# Design review: a nanobody against a Streptomyces DUF4232 protein

The starting design was a 114-residue nanobody (VHH) set against a DUF4232 domain-containing protein from Streptomyces himalayensis. All structures and binding changes here came from computer prediction, and none was measured.

Target sequence: MGLRAQTVTLTNCGKQPYRLNGYPSVRVLDENGKVMDGVKAVQGTDSIPMAPPEDAEPGPLILDPGESAQTNLVWRSGAQAGTYLRIAPAAGDEPVTVRVADPLDIGPEGELGATAWHMAEDETAPARPMTAAPTEGAAARR

Starting nanobody, numbered sequentially along the chain: QVQLVESGGGLVQAGGSLRLSCAASGSTRNIFLMGWYRQAPGKQRELVAAIWRGGATYYADSVKGRFTLSRDNAKNTVYLQMNSLKPEDTAVYYCNVNSDRQYWGQGTQVTVSS

Computed backbone of the complex, before any changes:
Amino acid sequence: MGLRAQTVTLTNCGKQPYRLNGYPSVRVLDENGKVMDGVKAVQGTDSIPMAPPEDAEPGPLILDPGESAQTNLVWRSGAQAGTYLRIAPAAGDEPVTVRVADPLDIGPEGELGATAWHMAEDETAPARPMTAAPTEGAAARR
Amino acid sequence: QVQLVESGGGLVQAGGSLRLSCAASGSTRNIFLMGWYRQAPGKQRELVAAIWRGGATYYADSVKGRFTLSRDNAKNTVYLQMNSLKPEDTAVYYCNVNSDRQYWGQGTQVTVSS
């Protein structure tokens, strides 16, 4: 049983500073777009067996236009196949749905840990255009 | 895409040491979790050690205290220092990288003779 991680990037494609704090709200959807009730997102990685400790502390961030923040999703591998992430910057915010590049192979415990939002490291060379504009409740998977 | 190049495997007597390296190239700016798995003949692949981009580490109980994982983020390279090797450490060791998706190395053989 392996240890998996996947980065999700939120980019401020708007014209104003965007405030971000704490943890994303995450749901996992199956191939039919149905919420997988057997999968529960938790804050941080402490409850994920054999996961390294979380390396970001929760706290306020301000994303100027064009800046990005990241969360890392961490889980133990298994047979529950997730196809989409429904993710919001915080609980209560408007979520977006993104298709994952590889299916999320989630273990029978069904726990998916999310690290606190942290500023993306400086990536001065543009590798790809900006994803969907996250004005409020939006997130883009990278 | 990410390409992984593993090195440092080989044959060593029990009690000896080896240092494995795994260098990532290609689209490397989003590499957050790197680590090593191993697979012995007739056994399932198991997680040996993992290191977060910020330096936090995990070690399997069977290697804790003997193996040390370190990471050079500027070179996107991870190193596994294996000390006090035992015959039961004999396996193919695979570098594993998690970023926007999962990537695996080709594997490098480590053989520990008694």
């Amino acid at each position: 049983m392996g240890l998996r991680a996947q980065t999700v990037t939120l980019t401020n494609c708007g014209k104003q500073p965007y405030r971000l704090n704490g943890y994303p709200s995450v749901r996992v959807l199956d191939e039919n777009g149905k919420v997988m009730d057997g999968v529960k997102a938790v804050q941080g990685t402490d409850s994920i067996p054999m996961a390294p400790p979380e390396d970001a502390e929760p706290g306020p961030l301000i994303l100027d236009p064009g800046e990005s923040a990241q969360t890392n999703l961490v889980w133990r591998s298994g047979a529950q196949a997730g196809t989409y992430l429904r993710i919001a910057p915080a609980a209560g915010d408007e979520p977006v749905t993104v298709r994952v590049a590889d299916p999320l192979d989630i273990g029978p415990e069904g726990e998916l840990g999310a690290t606190a939002w942290h500023m993306a490291e400086d990536e001065t060379a543009p590798a790809r255009p900006m994803t969907a504009a996250p004005t409020e409740g939006a997130a883009a998977r990278r | 895409q990410v390409q992984l190049v593993e090195s440092g495997g080989g044959l060593v007597q029990a009690g000896g040491s080896l240092r494995l390296s795994c260098a990532a190239s290609g689209s490397t700016r989003n590499i957050f979790l790197m680590g090593w798995y191993r697979q012995a003949p007739g056994k399932q692949r198991e997680l040996v050690a993992a290191i977060w981009r910020g330096g936090a580490t995990y070690y399997a109980d069977s290697v804790k205290g003997r193996f040390t994982l370190s990471r050079d983020n500027a070179k996107n390279t991870v190193y596994l220092q294996m000390n006090s090797l035992k015959p039961e450490d004999t396996a193919v060791y695979y570098c594993n990288v998690n970023s926007d998706r999962q990537y695996w190395g080709q594997g490098t053989q480590v053989t520990v003779s008694s």

The nanobody lay across the target's N-terminal strand. Its Leu33, Tyr37 and Leu47 gathered around target Leu3, while Asn98 and Gln102 in CDR3 hydrogen-bonded to target Arg4. In CDR2, Trp52 and Tyr58 covered the target loop from Met50 to Asp55. The binder's Arg29, Arg53 and Arg101 met target Glu123, Glu121 and Asp102, respectively.

Each variant was built on, and compared with, the best design so far, called the incumbent.

## Asp100Asn

The Asp100Asn variant was predicted to lose much of its affinity. This CDR3 residue only grazed the target before and after, but binder Asn98 lost its hold on target Arg4. Removing the charge may have unsettled the loop.

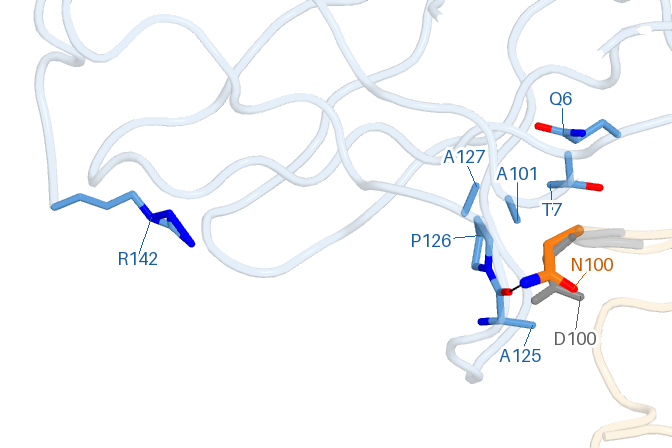
Asp100Asn, with the old side chain gray, the new one orange and target residues, including Gln6, Thr7, Ala101 and Pro126, blue. Each close-up shows one of several predicted models, with close polar atoms joined by dashes; only those that persist from model to model count as bonds in the text.

## Gln102Glu

Computed for Gln102Glu: far weaker binding. The glutamine had hydrogen-bonded to target Arg4, and an acid would seem a natural partner there. Yet the variant could not be placed reliably, so its contacts offered no explanation.

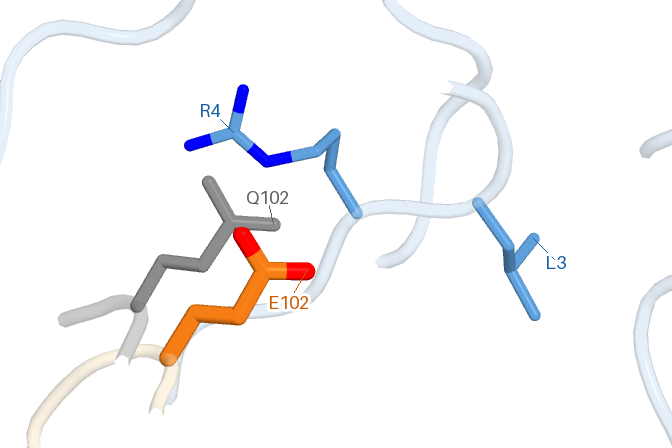
Gln102Glu with target Leu3 and Arg4.

## Asn96Phe

The Asn96Phe variant, set against the incumbent, was a much weaker binder in the model. Asn96, at the base of CDR3, had only brushed target Leu3. No dependable pose emerged, perhaps because there was no room for a ring.

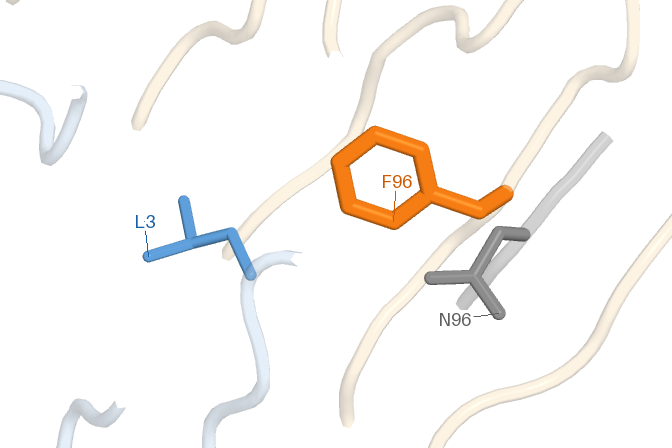
Asn96Phe with target Leu3.

## Tyr58Glu

Carrying Tyr58Glu, the binder formed a far weaker predicted interaction. The tyrosine had rested on target Met50 and Pro52, a nonpolar surface likely to suit a charge poorly. The variant's placement was uncertain.

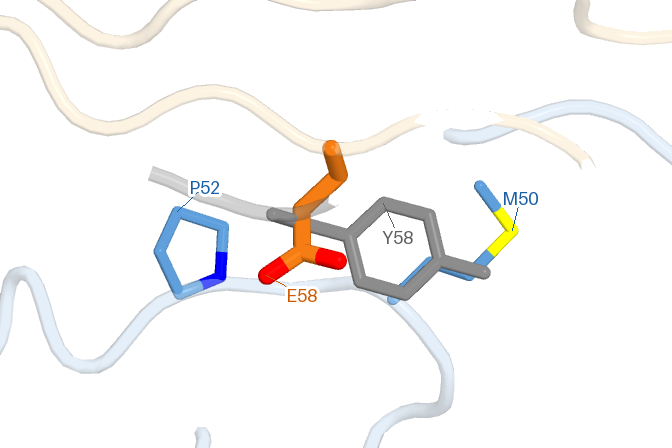
Tyr58Glu with target Met50 and Pro52.

## Leu33Pro

With Leu33Pro applied, predicted binding was sharply reduced. Leu33 had packed against target Leu3 and Ala5, and the variant found no convincing pose. Proline is shorter and restricts the backbone, so it may have cost both packing and CDR1 shape.

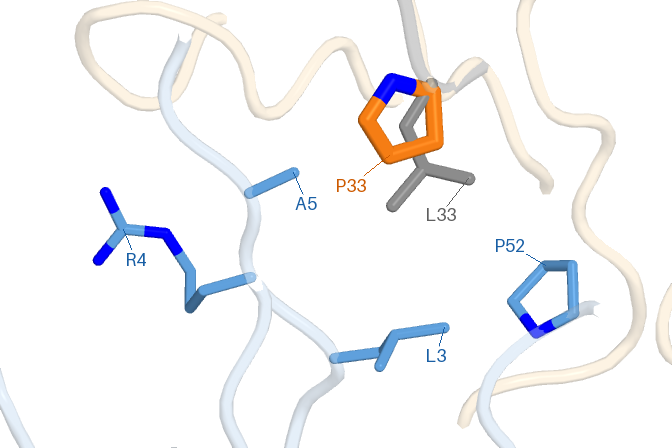
Leu33Pro laid onto the earlier design's pose, with target Leu3, Arg4, Ala5 and Pro52.

## Arg29Glu

Arg29Glu was introduced into CDR1, and the computed outcome was a steep decline. The arginine had lain against target Glu123, whereas the glutamate made no lasting contact. The pose shifted, and binder Arg53 and Asn98 lost packing on target Glu121 and Arg4. Repulsion from this acidic stretch was a plausible cause.

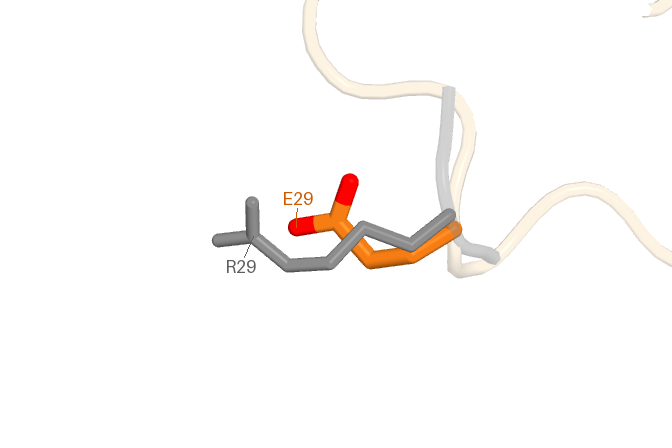
Arg29Glu, with the old binder laid onto the new pose and no target residue near enough to draw.

## Leu33Ile and Ala50Met

The variant with Leu33Ile and Ala50Met was expected to lose a great deal of affinity. Ile33 kept target Ala5 but no longer packed on Leu3. Binder Ala50 had skimmed target Leu3 and Pro52, and the longer methionine skimmed only Leu3. Neither mutation could be blamed separately.

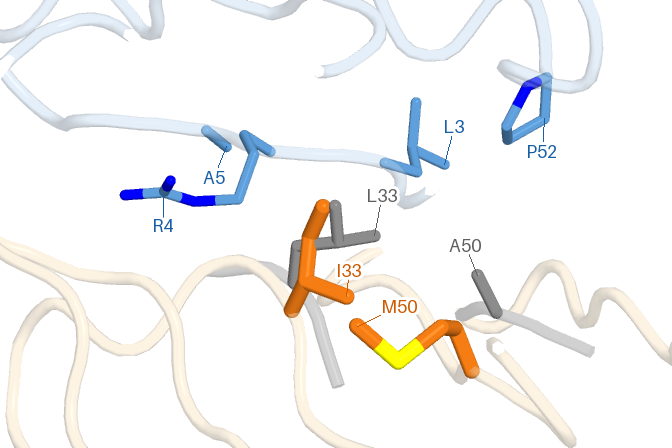
Leu33Ile and Ala50Met with target Leu3, Arg4, Ala5 and Pro52.

## Tyr58Leu

Computed for Tyr58Leu: weaker binding. Leucine kept the packing on target Met50 but gave up Pro52, and binder Arg53 and Asn98 lost their contacts with target Glu121 and Arg4. Hydrophobicity alone was apparently not enough at this position.

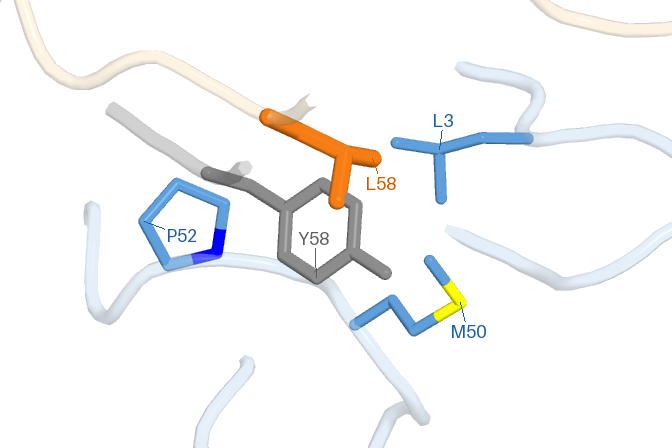
Tyr58Leu with target Leu3, Met50 and Pro52.

## Ala50Met and Arg53Ala

The variant with Ala50Met and Arg53Ala, set against the incumbent, was predicted to be a far weaker binder, and its pose was unresolved. It removed the arginine that met target Glu121 and added bulk near target Leu3 and Pro52. Both Ala50Met variants had now fared badly, but each carried a second mutation.

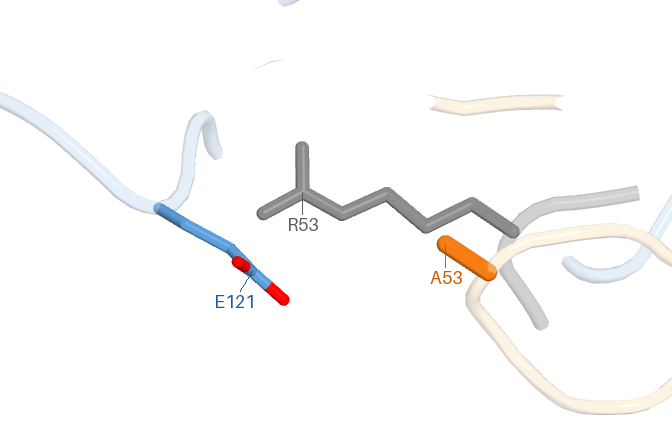
Arg53Ala with target Glu121.

## Asp100His

Carrying Asp100His, the binder formed a much weaker modelled interaction, with no trustworthy pose. The aspartate's faint contacts with target Gln6, Ala101 and Arg142 hardly explained this. As with asparagine, the loss of charge or a change in CDR3 shape may have mattered.

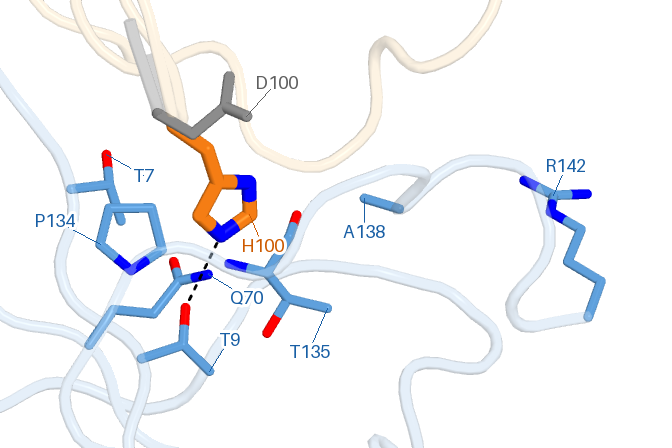
Asp100His with target residues including Thr7, Thr9, Gln70 and Arg142.

## Ala56Phe and Asn98Gln

With Ala56Phe and Asn98Gln applied, predicted binding was reduced. Phe56 packed on target Pro52, which alanine had only grazed. Gln98 kept the asparagine's contacts with target Arg4 and Ala5 and added a hydrogen bond to the Leu3 backbone. However, binder Leu33 left target Leu3 and binder Arg53 left Glu121. Those losses may have outweighed the gains, though the mutation responsible was unclear.

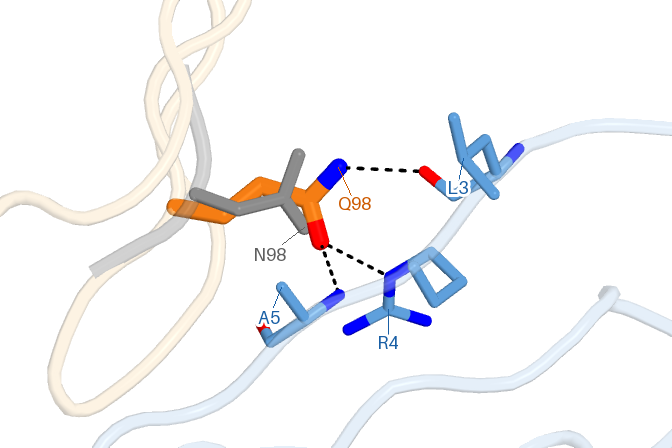
Asn98Gln with target Leu3, Arg4 and Ala5.

## Thr57Phe

Thr57Phe was introduced into CDR2, and the modelled outcome was a large decline. Threonine had sat lightly by target Pro52 and Pro53, whereas phenylalanine packed on Asp55 and formed a backbone hydrogen bond with it. The pose moved: binder Leu47 and Tyr58 gained packing on the prolines, while Leu33 lost target Leu3 and Ala5, and Tyr37 lost Gly2. The ring seemed to favor the loop at the strand's expense.

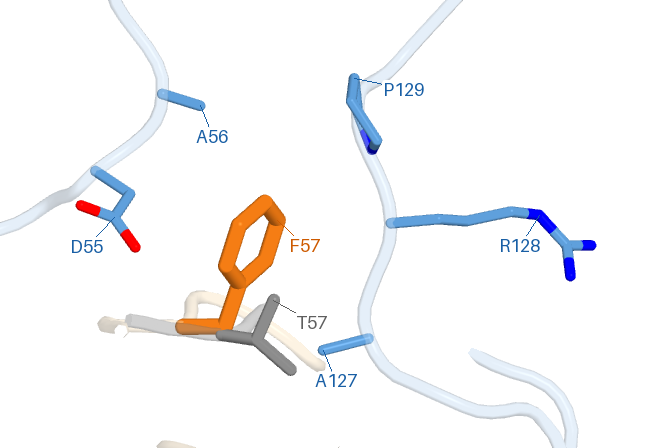
Thr57Phe, with the old binder laid onto the new pose, beside target residues including Asp55, Ala56 and Arg128.

## Gln102Tyr

The Gln102Tyr variant was predicted to lose affinity heavily. Tyrosine packed on target Arg4, Trp75 and Asp102, and its backbone hydrogen-bonded to the last. But neither it nor binder Asn98 kept a hydrogen bond to Arg4, and packing on target Gly2 and Glu121 was lost too. Arg4 seemed to need polar partners more than added bulk.

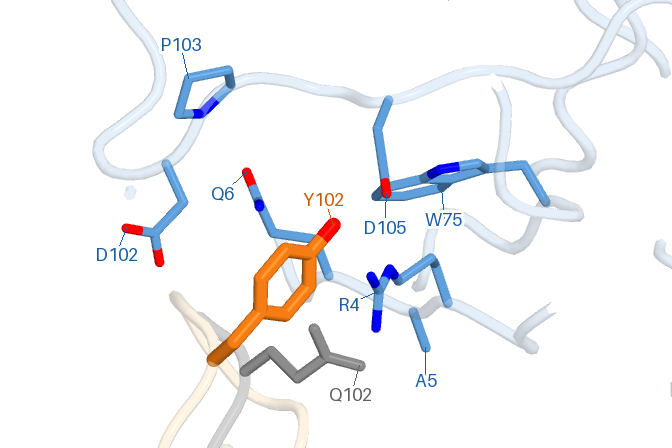
Gln102Tyr with target residues including Arg4, Trp75 and Asp102.

## Thr57Ser and Gln102Glu

Computed for Thr57Ser with Gln102Glu: tighter binding, which made this variant the incumbent. Glu102 replaced the glutamine's hydrogen bond to target Arg4 with a salt bridge, while Ser57, like threonine, only brushed target Pro52 and Pro53. Binder Phe32, Leu47 and Gly55 gained contacts with target Gln6, Met50 and Asp55, respectively, although Leu33 and Tyr37 lost packing near the N-terminus.

Gln102Glu alone had fared very poorly, and Thr57Ser was never tried alone, so the gain belonged to the pair. The smaller serine may have let the binder settle where the salt bridge could form.

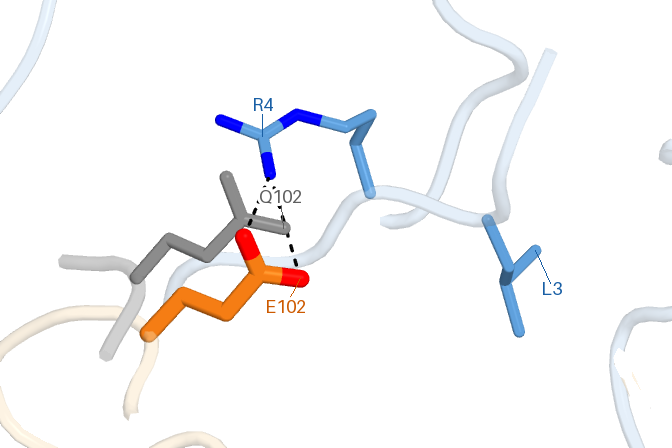
Gln102Glu with target Leu3 and Arg4.

## Tyr58Asn

The Tyr58Asn variant, set against the new incumbent, was a stronger predicted binder and replaced it. Asparagine kept the packing on target Met50 and Pro52 and added a hydrogen bond to the Ala51 backbone. Binder Leu33 regained target Leu3 and Ala5 and reached Pro52, while Phe32 left Ala5, Gln6 and Asn72.

A compact, neutral amide could plausibly serve this loop in a way that leucine and glutamate could not, although those were tried without Ser57 and Glu102.

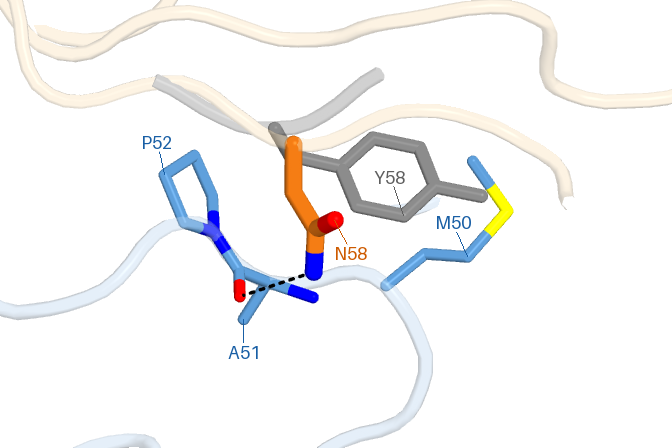
Tyr58Asn with target Met50, Ala51 and Pro52.

## Phe32Val

Carrying Phe32Val, the binder formed a stronger computed interaction than the incumbent, and the mutation was kept. The phenylalanine had by now come to rest on target Thr7, whereas valine packed against Ala5 and Asn72. The smaller side chain probably fitted these strands more closely, even though binder Trp52 and Ala56 lost packing on target Asp55.

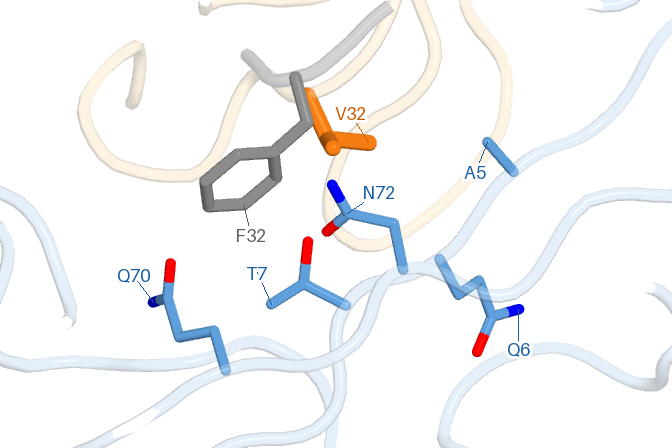
Phe32Val with target Ala5, Gln6, Thr7, Gln70 and Asn72.

## The resulting design and what the target favored

The best design carried Phe32Val, Thr57Ser, Tyr58Asn and Gln102Glu. It was predicted to bind far better than the start, with a confidently modelled interface.

Final sequence: QVQLVESGGGLVQAGGSLRLSCAASGSTRNIVLMGWYRQAPGKQRELVAAIWRGGASNYADSVKGRFTLSRDNAKNTVYLQMNSLKPEDTAVYYCNVNSDREYWGQGTQVTVSS

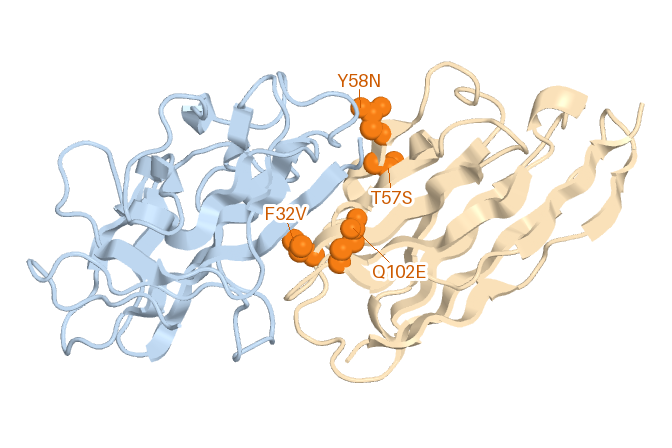
The final complex, with the target pale blue, the binder pale orange and the side chains that differ from the start as orange spheres.

Along the target's N-terminal strand, the predictions favored close nonpolar packing: binder Leu33, Tyr37 and Leu47 around Leu3, and a compact Val32 against Ala5 and Asn72. Target Arg4 was best served by polar partners, namely binder Asn98 and Glu102, the latter favored only in designs that also had Ser57.

On the target loop from Met50 to Asp55, the favored arrangement combined packing with hydrogen bonds to the backbone, supplied by binder Trp52 and Asn58. The best design also kept Arg53 and Arg101 against target Glu121 and Asp102.

The predictions argued against an acid at binder position 29 or 58, proline at 33, aromatic rings at 57, 96 or 102, and replacing Asp100. Methionine at 50 remained suspect without being isolated. Overall, they favored small side chains that fitted closely over larger ones that gained local contacts while loosening the rest of the interface.